Target, an N-acetyltransferase domain-containing protein from Bacillota: MLKIRNVEMKDLPELVVIENLCFTKEEAASKEAFTSRIQIIPDSFFVAEKDGVIVGLVNGPVIETPFITDDLFDNIKANPASGGHQSILGLAVSPNIQKKGVASSLLAHLEKEARANIRETVTLTCKENLIRFYEKYGYINSGLSSSGHGGVTWHNMMKKLI

Starting design, a 92-residue minibinder: MRRLFGEGFKFSIDELYEAIVDAAIKFIEEMGDEPDLREIVEMLRRGKEAKGEEAFDFLAEVARRAKEVRGEELGEFFLRIRLLLKMLREEN

Predicted structure:
Amino acid sequence: MLKIRNVEMKDLPELVVIENLCFTKEEAASKEAFTSRIQIIPDSFFVAEKDGVIVGLVNGPVIETPFITDDLFDNIKANPASGGHQSILGLAVSPNIQKKGVASSLLAHLEKEARANIRETVTLTCKENLIRFYEKYGYINSGLSSSGHGGVTWHNMMKKLI
Amino acid sequence: MRRLFGEGFKFSIDELYEAIVDAAIKFIEEMGDEPDLREIVEMLRRGKEAKGEEAFDFLAEVARRAKEVRGEELGEFFLRIRLLLKMLREEN
Repeated sequence: MLKIRNVEMKDLPELVVIENLCFTKEEAASKEAFTSRIQIIPDSFFVAEKDGVIVGLVNGPVIETPFITDDLFDNIKANPASGGHQSILGLAVSPNIQKKGVASSLLAHLEKEARANIRETVTLTCKENLIRFYEKYGYINSGLSSSGHGGVTWHNMMKKLI
Repeated sequence: MRRLFGEGFKFSIDELYEAIVDAAIKFIEEMGDEPDLREIVEMLRRGKEAKGEEAFDFLAEVARRAKEVRGEELGEFFLRIRLLLKMLREEN
């Protein structure tokens, strides 16, 4: 049975493994980045467990704008009690278990929590091949991002919650 | 950053094992440069060539040794990695 919960510091080693299975070295969040996010934004960092093993993660700080900039990856601040825009900096699911509803369950949980805290949108950037996935879940493609993170072309995706 | 969520993105079990071992090495090296951690990294590098069922036996051995030299938390990490590998093989 798939269980979604808030992250805990003890999860860190497994999260690093999953991140590096899912992203290139240039794209993957570092151990230090995850440590900071677990400490600063545990309220918007969720993990998916199956049979006691972490199989996926989603995280991102609440920010003041409906779009992500490159400096956000290095400068995490605590989430406000309400309002703002829920960002997603990473959504990762272990290989070979994709298409089992893990990614959509993580996304749905993050959206539910964002609505409960009166966030205005969920905002993220993704590669071209994931635009259809996010559109299926109600996100709107807002055009090319100015971000050059990982040396890749990124597309802004946004979903209004209010 | 976003992962491809779609058909056909699968690793063979040997590819998955090697990727998991590489990720574990990276994590241990980021913990620090201490003799006990270097021993675990050396074990992982030597055992990266394990195939099939040997991979699961090797990860159990690493878990045992990690527990002995560093403690329960690191030992359990490798046991959870072994379980992840088993689960992902079975979902294949």

The binder met the target with two helices and its N-terminal loop. Helix 1 lay along a largely hydrophobic surface that included target Pro13, Val16, Val17 and Leu21. Helix 4 shared part of that surface and extended to target Lys50, Val53 and Ile97, while the loop reached target Pro95, Asn96 and the region around Phe23 and Leu130. All structures and outcomes here were computed, and none was checked experimentally. Each design was compared with the parent sequence, meaning the best sequence up to that point.

Design 1 carried Leu83→Met in helix 4, and predicted affinity was essentially unchanged. Both side chains rested against target Val53, so the flexible methionine apparently offered much the same hydrophobic contact as the branched leucine. The starting design remained the parent sequence.

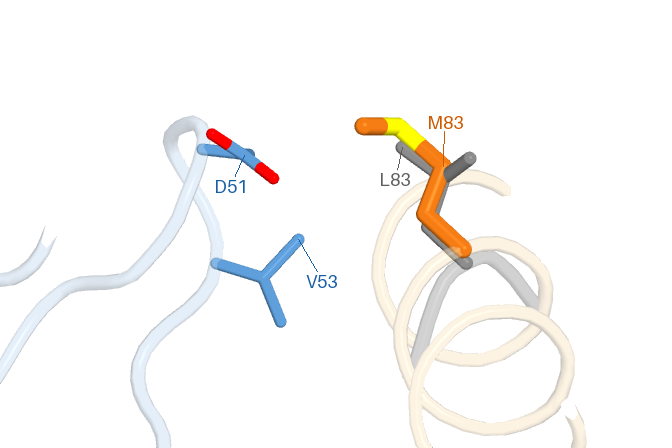
Leu83→Met beside target Asp51 and Val53, with the old side chain in gray, the new one in orange and target residues in blue. These views use one predicted model apiece and draw its polar contacts as dashes; the discussion ignores those that don't recur across predictions.

Design 2, with Phe11→Met in the loop, was predicted to improve binding. Methionine kept both the contact with target Pro95 and the backbone hydrogen bond to target Asn96, so the local contacts did not explain the gain. Further along the loop, binder Arg2 gained contacts with target Glu27 and Ala28, including a hydrogen bond to the Glu27 backbone, which may have contributed. This design became the parent sequence.

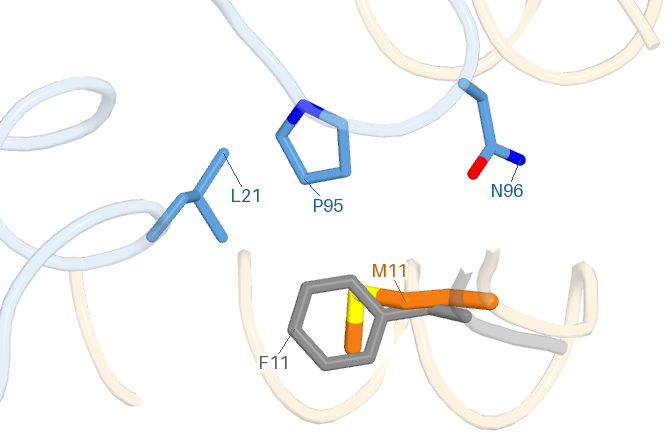
Phe11→Met with target Leu21, Pro95 and Asn96.

Design 3 combined Ala23→Glu in helix 1 with Met87→Ile in helix 4, and the predicted effect was neutral. Glutamate kept alanine's contact with target Val17 and, being longer, also reached Asn20. Isoleucine sat against target Lys50 and Val53 as methionine had. Elsewhere, binder Phe5 gained a contact with target Leu130, while binder Arg2 lost its hold on target Glu27 and Ala28. Neither mutation was kept.

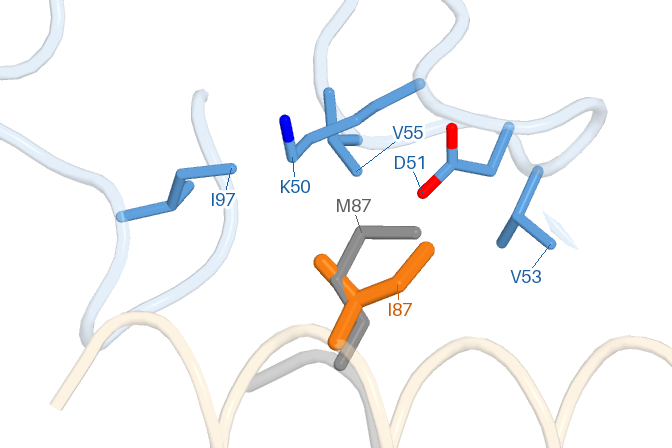
Met87→Ile among target Lys50, Asp51, Val53, Val55 and Ile97.

In design 4, Leu4→Asn in the loop and Glu91→Tyr in helix 4 left predicted binding about where it was. Leucine had only grazed target Cys22, Phe23 and Leu130, whereas asparagine settled against target Cys126. Tyrosine gave up glutamate's salt bridges to target Lys50 and Lys100 and lay against Asn96, Ile97 and Lys100 instead. The added packing may have offset the lost charge pairing. The parent sequence was retained.

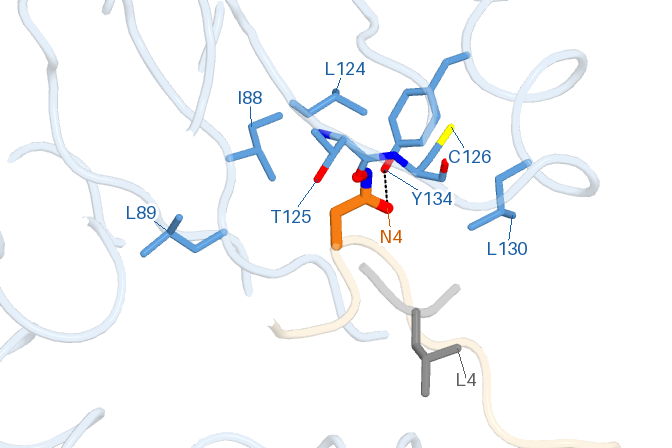
Leu4→Asn near target Leu89, Leu124, Thr125 and Cys126, with the old binder superimposed on the new pose.

Design 5 introduced Leu88→Trp in helix 4 and was expected to be a weaker binder. Leucine had fitted against target Ser94 and Ile97, but tryptophan lost both and touched Asn96 instead. Binder Arg2 also lost its packing against target Glu27 and Ala28. The indole ring was probably too bulky for the space beside this target loop, and the mutation was dropped.

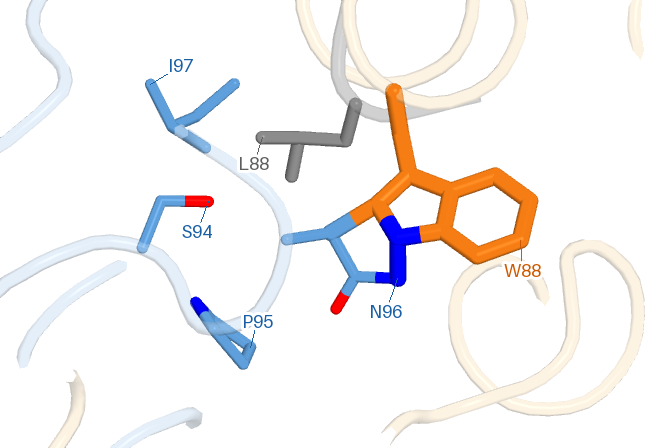
Leu88→Trp beside target Ser94, Pro95, Asn96 and Ile97.

Design 6 paired two loop mutations, Phe9→Glu and Met11→Tyr, with no clear change in predicted affinity. Phenylalanine had covered target Pro95 and shared a backbone hydrogen bond with Asn96, while glutamate only brushed Asn96. Tyrosine contacted both of these target residues and preserved the backbone hydrogen bond from position 11, so one ring may have compensated for the loss of the other. The pair was not carried forward.

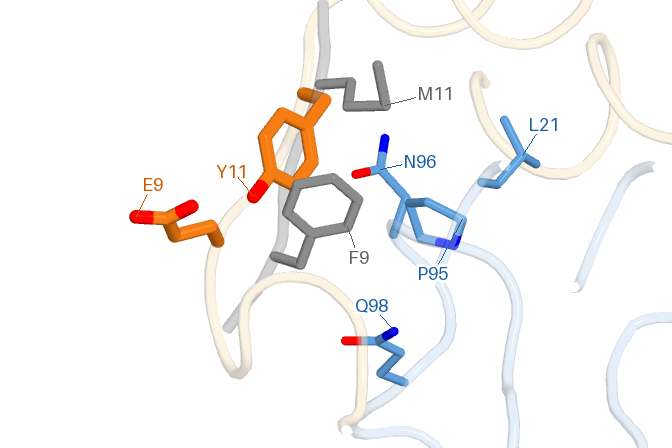
Met11→Tyr and Phe9→Glu with target Leu21, Pro95, Asn96 and Gln98.

Design 7 made Met87→Leu and Leu88→Ala in helix 4, for a predicted gain in binding. Leucine at 87 kept the contacts with target Lys50 and Val53. Alanine at 88 gave up the packing against target Ser94 and Ile97, leaving only glancing contact with that loop, and binder Phe5 picked up target Leu130. Given the result with tryptophan, a small residue at 88 may have let the helix settle more comfortably, although neither mutation was tested alone. Both entered the parent sequence.

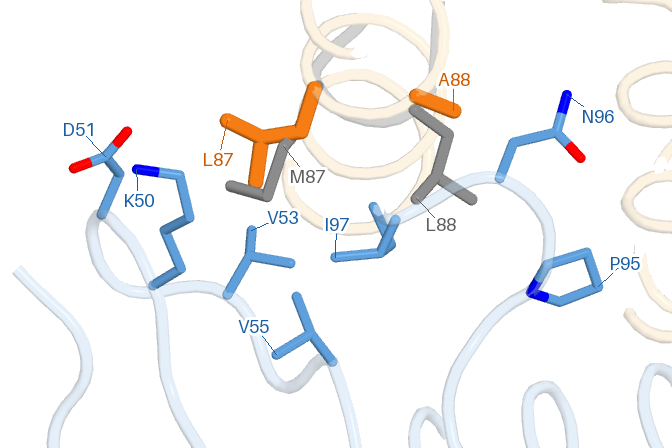
Met87→Leu and Leu88→Ala with target Lys50, Val53, Pro95, Asn96 and Ile97.

Design 8, carrying Phe5→Tyr in the loop and Leu16→Phe in helix 1, was expected to bind about as well as the parent sequence. Tyrosine stayed on target Leu130 but exchanged Leu91 and Ala92 for Phe133. Phenylalanine at 16 stayed on target Pro95 but exchanged Leu21 for Asn96. The larger side chains seemed to redistribute contacts without improving the fit, and neither was adopted.

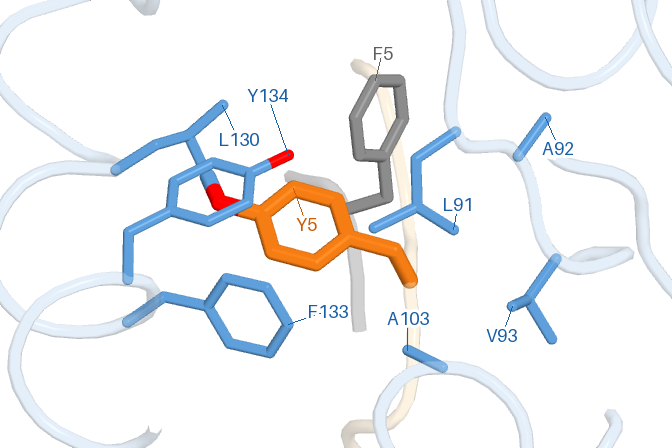
Phe5→Tyr among target Leu91, Ala92, Leu130 and Phe133.

For design 9, the loop mutations Leu4→Pro and Phe9→Tyr made little difference to predicted binding. Neither leucine nor proline held a consistent target contact in this comparison. Tyrosine preserved the ring contact with target Pro95 and added Gln98, while binder Phe5 lost target Leu91 and Leu130. These shifts may have balanced out, and the parent sequence stayed as it was.

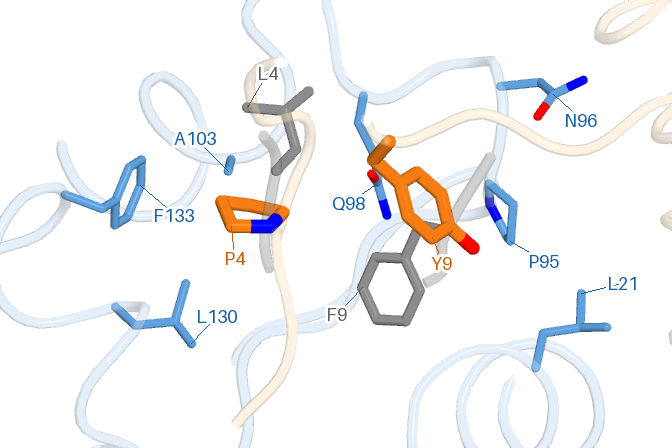
Leu4→Pro and Phe9→Tyr with target residues including Pro95, Gln98 and Leu130.

Design 10 altered the charges of helix 4 through Arg80→Ala and Glu91→Arg, and predicted affinity held level. Alanine still touched target Glu14 but could not form arginine's salt bridge. At 91, where glutamate had made only marginal contact in this parent sequence, arginine hydrogen-bonded to the backbone of target Asn96 and lay along Ile97 and Lys99. Binder Leu84 lost target Val53. The new contacts plausibly made up for the losses, but neither mutation was retained.

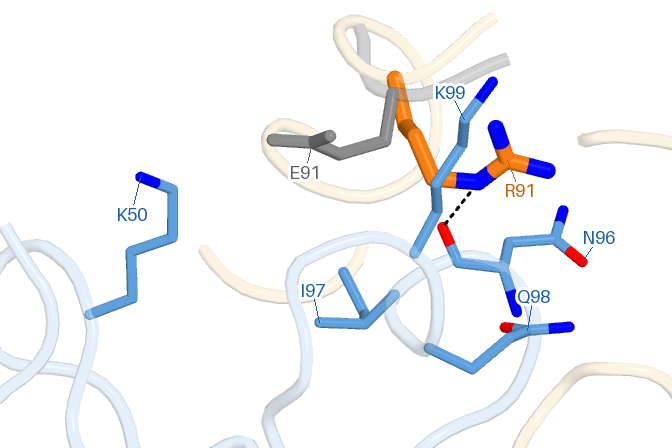
Glu91→Arg near target Lys50, Asn96, Ile97 and Lys99.

Design 11 contained Phe9→Ala and Met11→Tyr in the loop, and the predicted effect was negligible. Alanine largely withdrew from target Pro95, while tyrosine took up contact with that proline and kept the backbone hydrogen bond to target Asn96. As in design 6, a ring at 11 appeared able to stand in for one at 9, consistent with the tendency of aromatic rings to stack on proline. The parent sequence was unchanged.

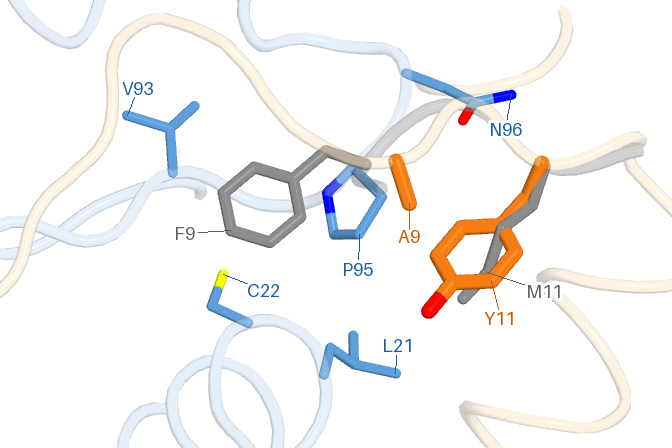
Met11→Tyr and Phe9→Ala beside target Leu21, Pro95 and Asn96.

Design 12 combined Phe27→Trp in helix 1 with Phe77→Trp in helix 4 and was predicted to impair binding severely. Trp27 kept target Pro13, Val16 and Lys31 and added Leu12, and Trp77 kept target Pro13 and Val17. The contacts alone therefore did not account for the loss. Both binder positions bore on the same target helix around Pro13, where two larger rings may have crowded the interface. Both mutations were discarded.

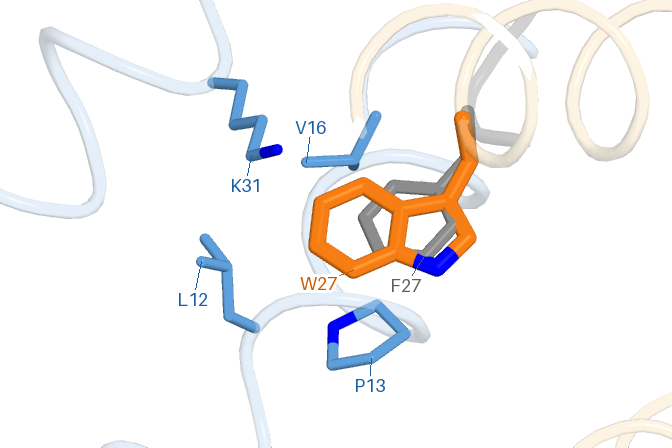
Phe27→Trp with target Leu12, Pro13, Val16 and Lys31.

Design 13 combined Phe27→Leu in helix 1 with Ile81→Leu in helix 4, and predicted affinity was higher. Leucine at 27 held target Pro13 and Val16 while releasing Lys31. Leucine at 81 reached target Val17, whereas isoleucine had lacked a stable contact in the parent sequence. A smaller side chain at 27 and different branching at 81 may have matched this hydrophobic helix face more closely, though their contributions could not be separated. This design became the parent sequence.

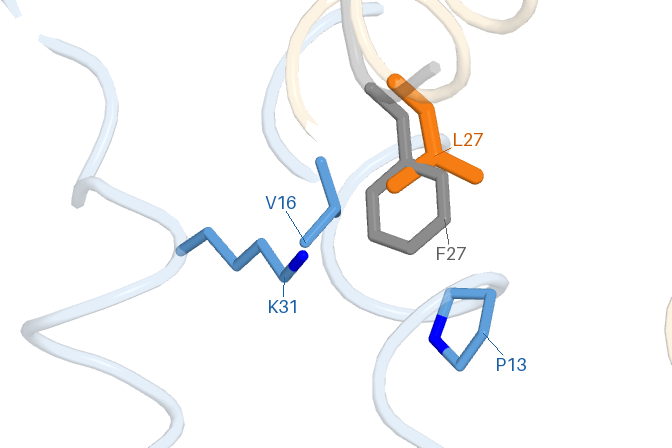
Phe27→Leu with target Pro13, Val16 and Lys31.

In design 14, Phe9→Gln in the loop and Leu83→Met in helix 4 gave neither a predicted gain nor a loss. Phenylalanine by then only skimmed target Pro95 and Asn96, so there was probably little to lose when glutamine kept just the faint contact with Asn96. Methionine again matched leucine on target Val53. Neither mutation was taken forward.

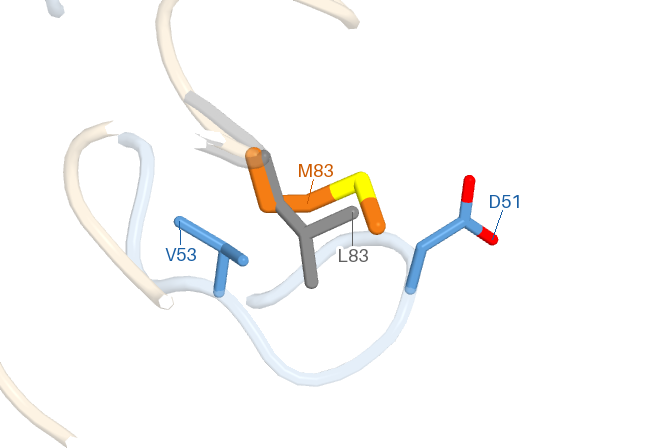
Leu83→Met next to target Asp51 and Val53.

Design 15, with Phe5→Tyr in the loop and Leu83→Val in helix 4, had a predicted affinity similar to that of the parent sequence. Tyrosine traded packing against target Leu91, Ala103 and Leu130 for contact with Val93 and a main-chain hydrogen bond with Leu91. Valine, though shorter than leucine, still reached target Val53, suggesting that position 83 accepted several hydrophobic shapes. The parent sequence was kept.

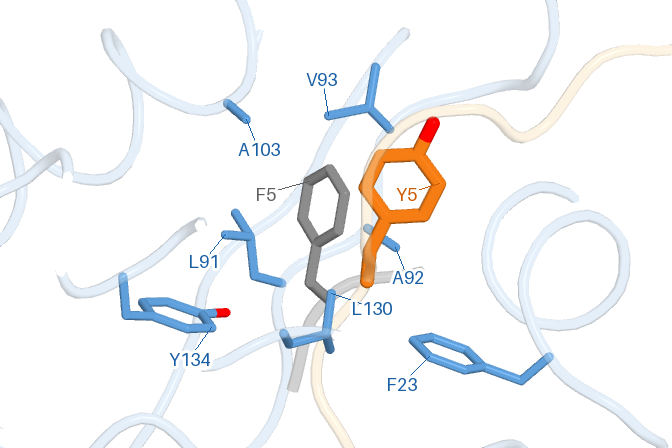
Phe5→Tyr among target Leu91, Val93, Ala103 and Leu130.

Design 16 paired Leu4→Phe in the loop with Phe77→Tyr in helix 4 and was expected to be a much weaker binder. In this parent sequence, Leu4 lay against the target strand residues Leu89, Leu124 and Thr125. Phenylalanine kept the main-chain hydrogen bond with target Leu91, but its ring lay against Phe23 and Ala92 instead. Tyrosine at 77 retained target Pro13 and Val17 and lost Glu14. The cause may have been the lost strand packing, a hydroxyl poorly suited to a hydrophobic contact, or both. Neither mutation was kept.

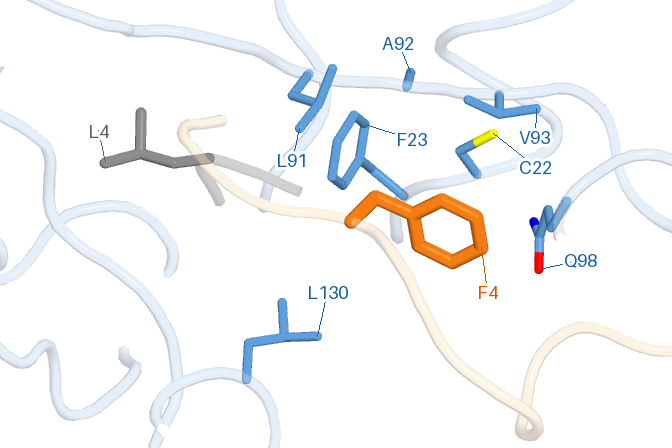
Leu4→Phe near target Phe23, Leu91 and Ala92, with the old binder superimposed on the new pose.

The best sequence overall was design 13, which carried Phe11→Met, Phe27→Leu, Ile81→Leu, Met87→Leu and Leu88→Ala. It was predicted to bind far better than the starting design, and its interface was modelled with confidence.

Sequence of design 13: MRRLFGEGFKMSIDELYEAIVDAAIKLIEEMGDEPDLREIVEMLRRGKEAKGEEAFDFLAEVARRAKEVRGEELGEFFLRLRLLLKLAREEN

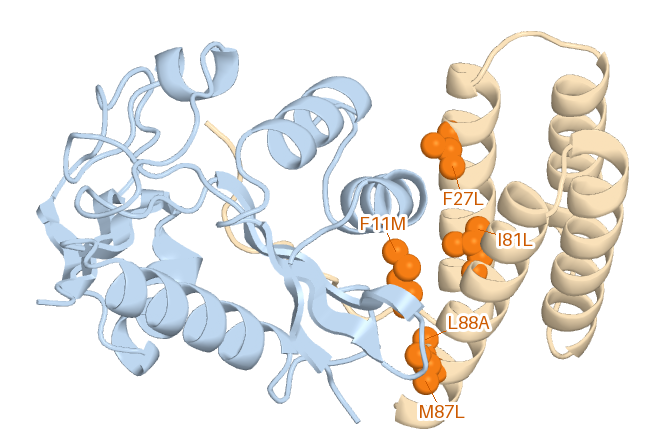
The whole complex of design 13, with the target in pale blue, the binder in pale orange and side chains that differ from the start as orange spheres.

Taken together, the predictions favored hydrophobic side chains of moderate size against the target helix running through Pro13, Val16, Val17 and Leu21. Binder Leu16, Ile20, Ala23, Leu27, Phe77 and Leu81 covered this face, flanked by a hydrogen bond from Lys26 to target Asn20 and a salt bridge from Arg80 to target Glu14. Further along helix 4, aliphatic residues at 83, 84 and 87 suited target Val53 and Lys50, with alanine favored at 88 alongside Leu87. The salt bridges from binder positions 80 and 91 appeared replaceable when other contacts were gained.

In the binder loop, the predictions favored methionine over phenylalanine at 11, although tyrosine was tolerated when Phe9 was also replaced. The best design held this loop through backbone hydrogen bonds to target Leu91 and Asn96, hydrophobic contacts from binder Leu4 and Phe5, and a salt bridge from binder Arg2 to target Glu19. Position 9 was permissive. What the predictions disfavored was added aromatic bulk at particular binder sites: tryptophan at 88, tryptophans at 27 and 77 together, and phenylalanine at 4 combined with tyrosine at 77.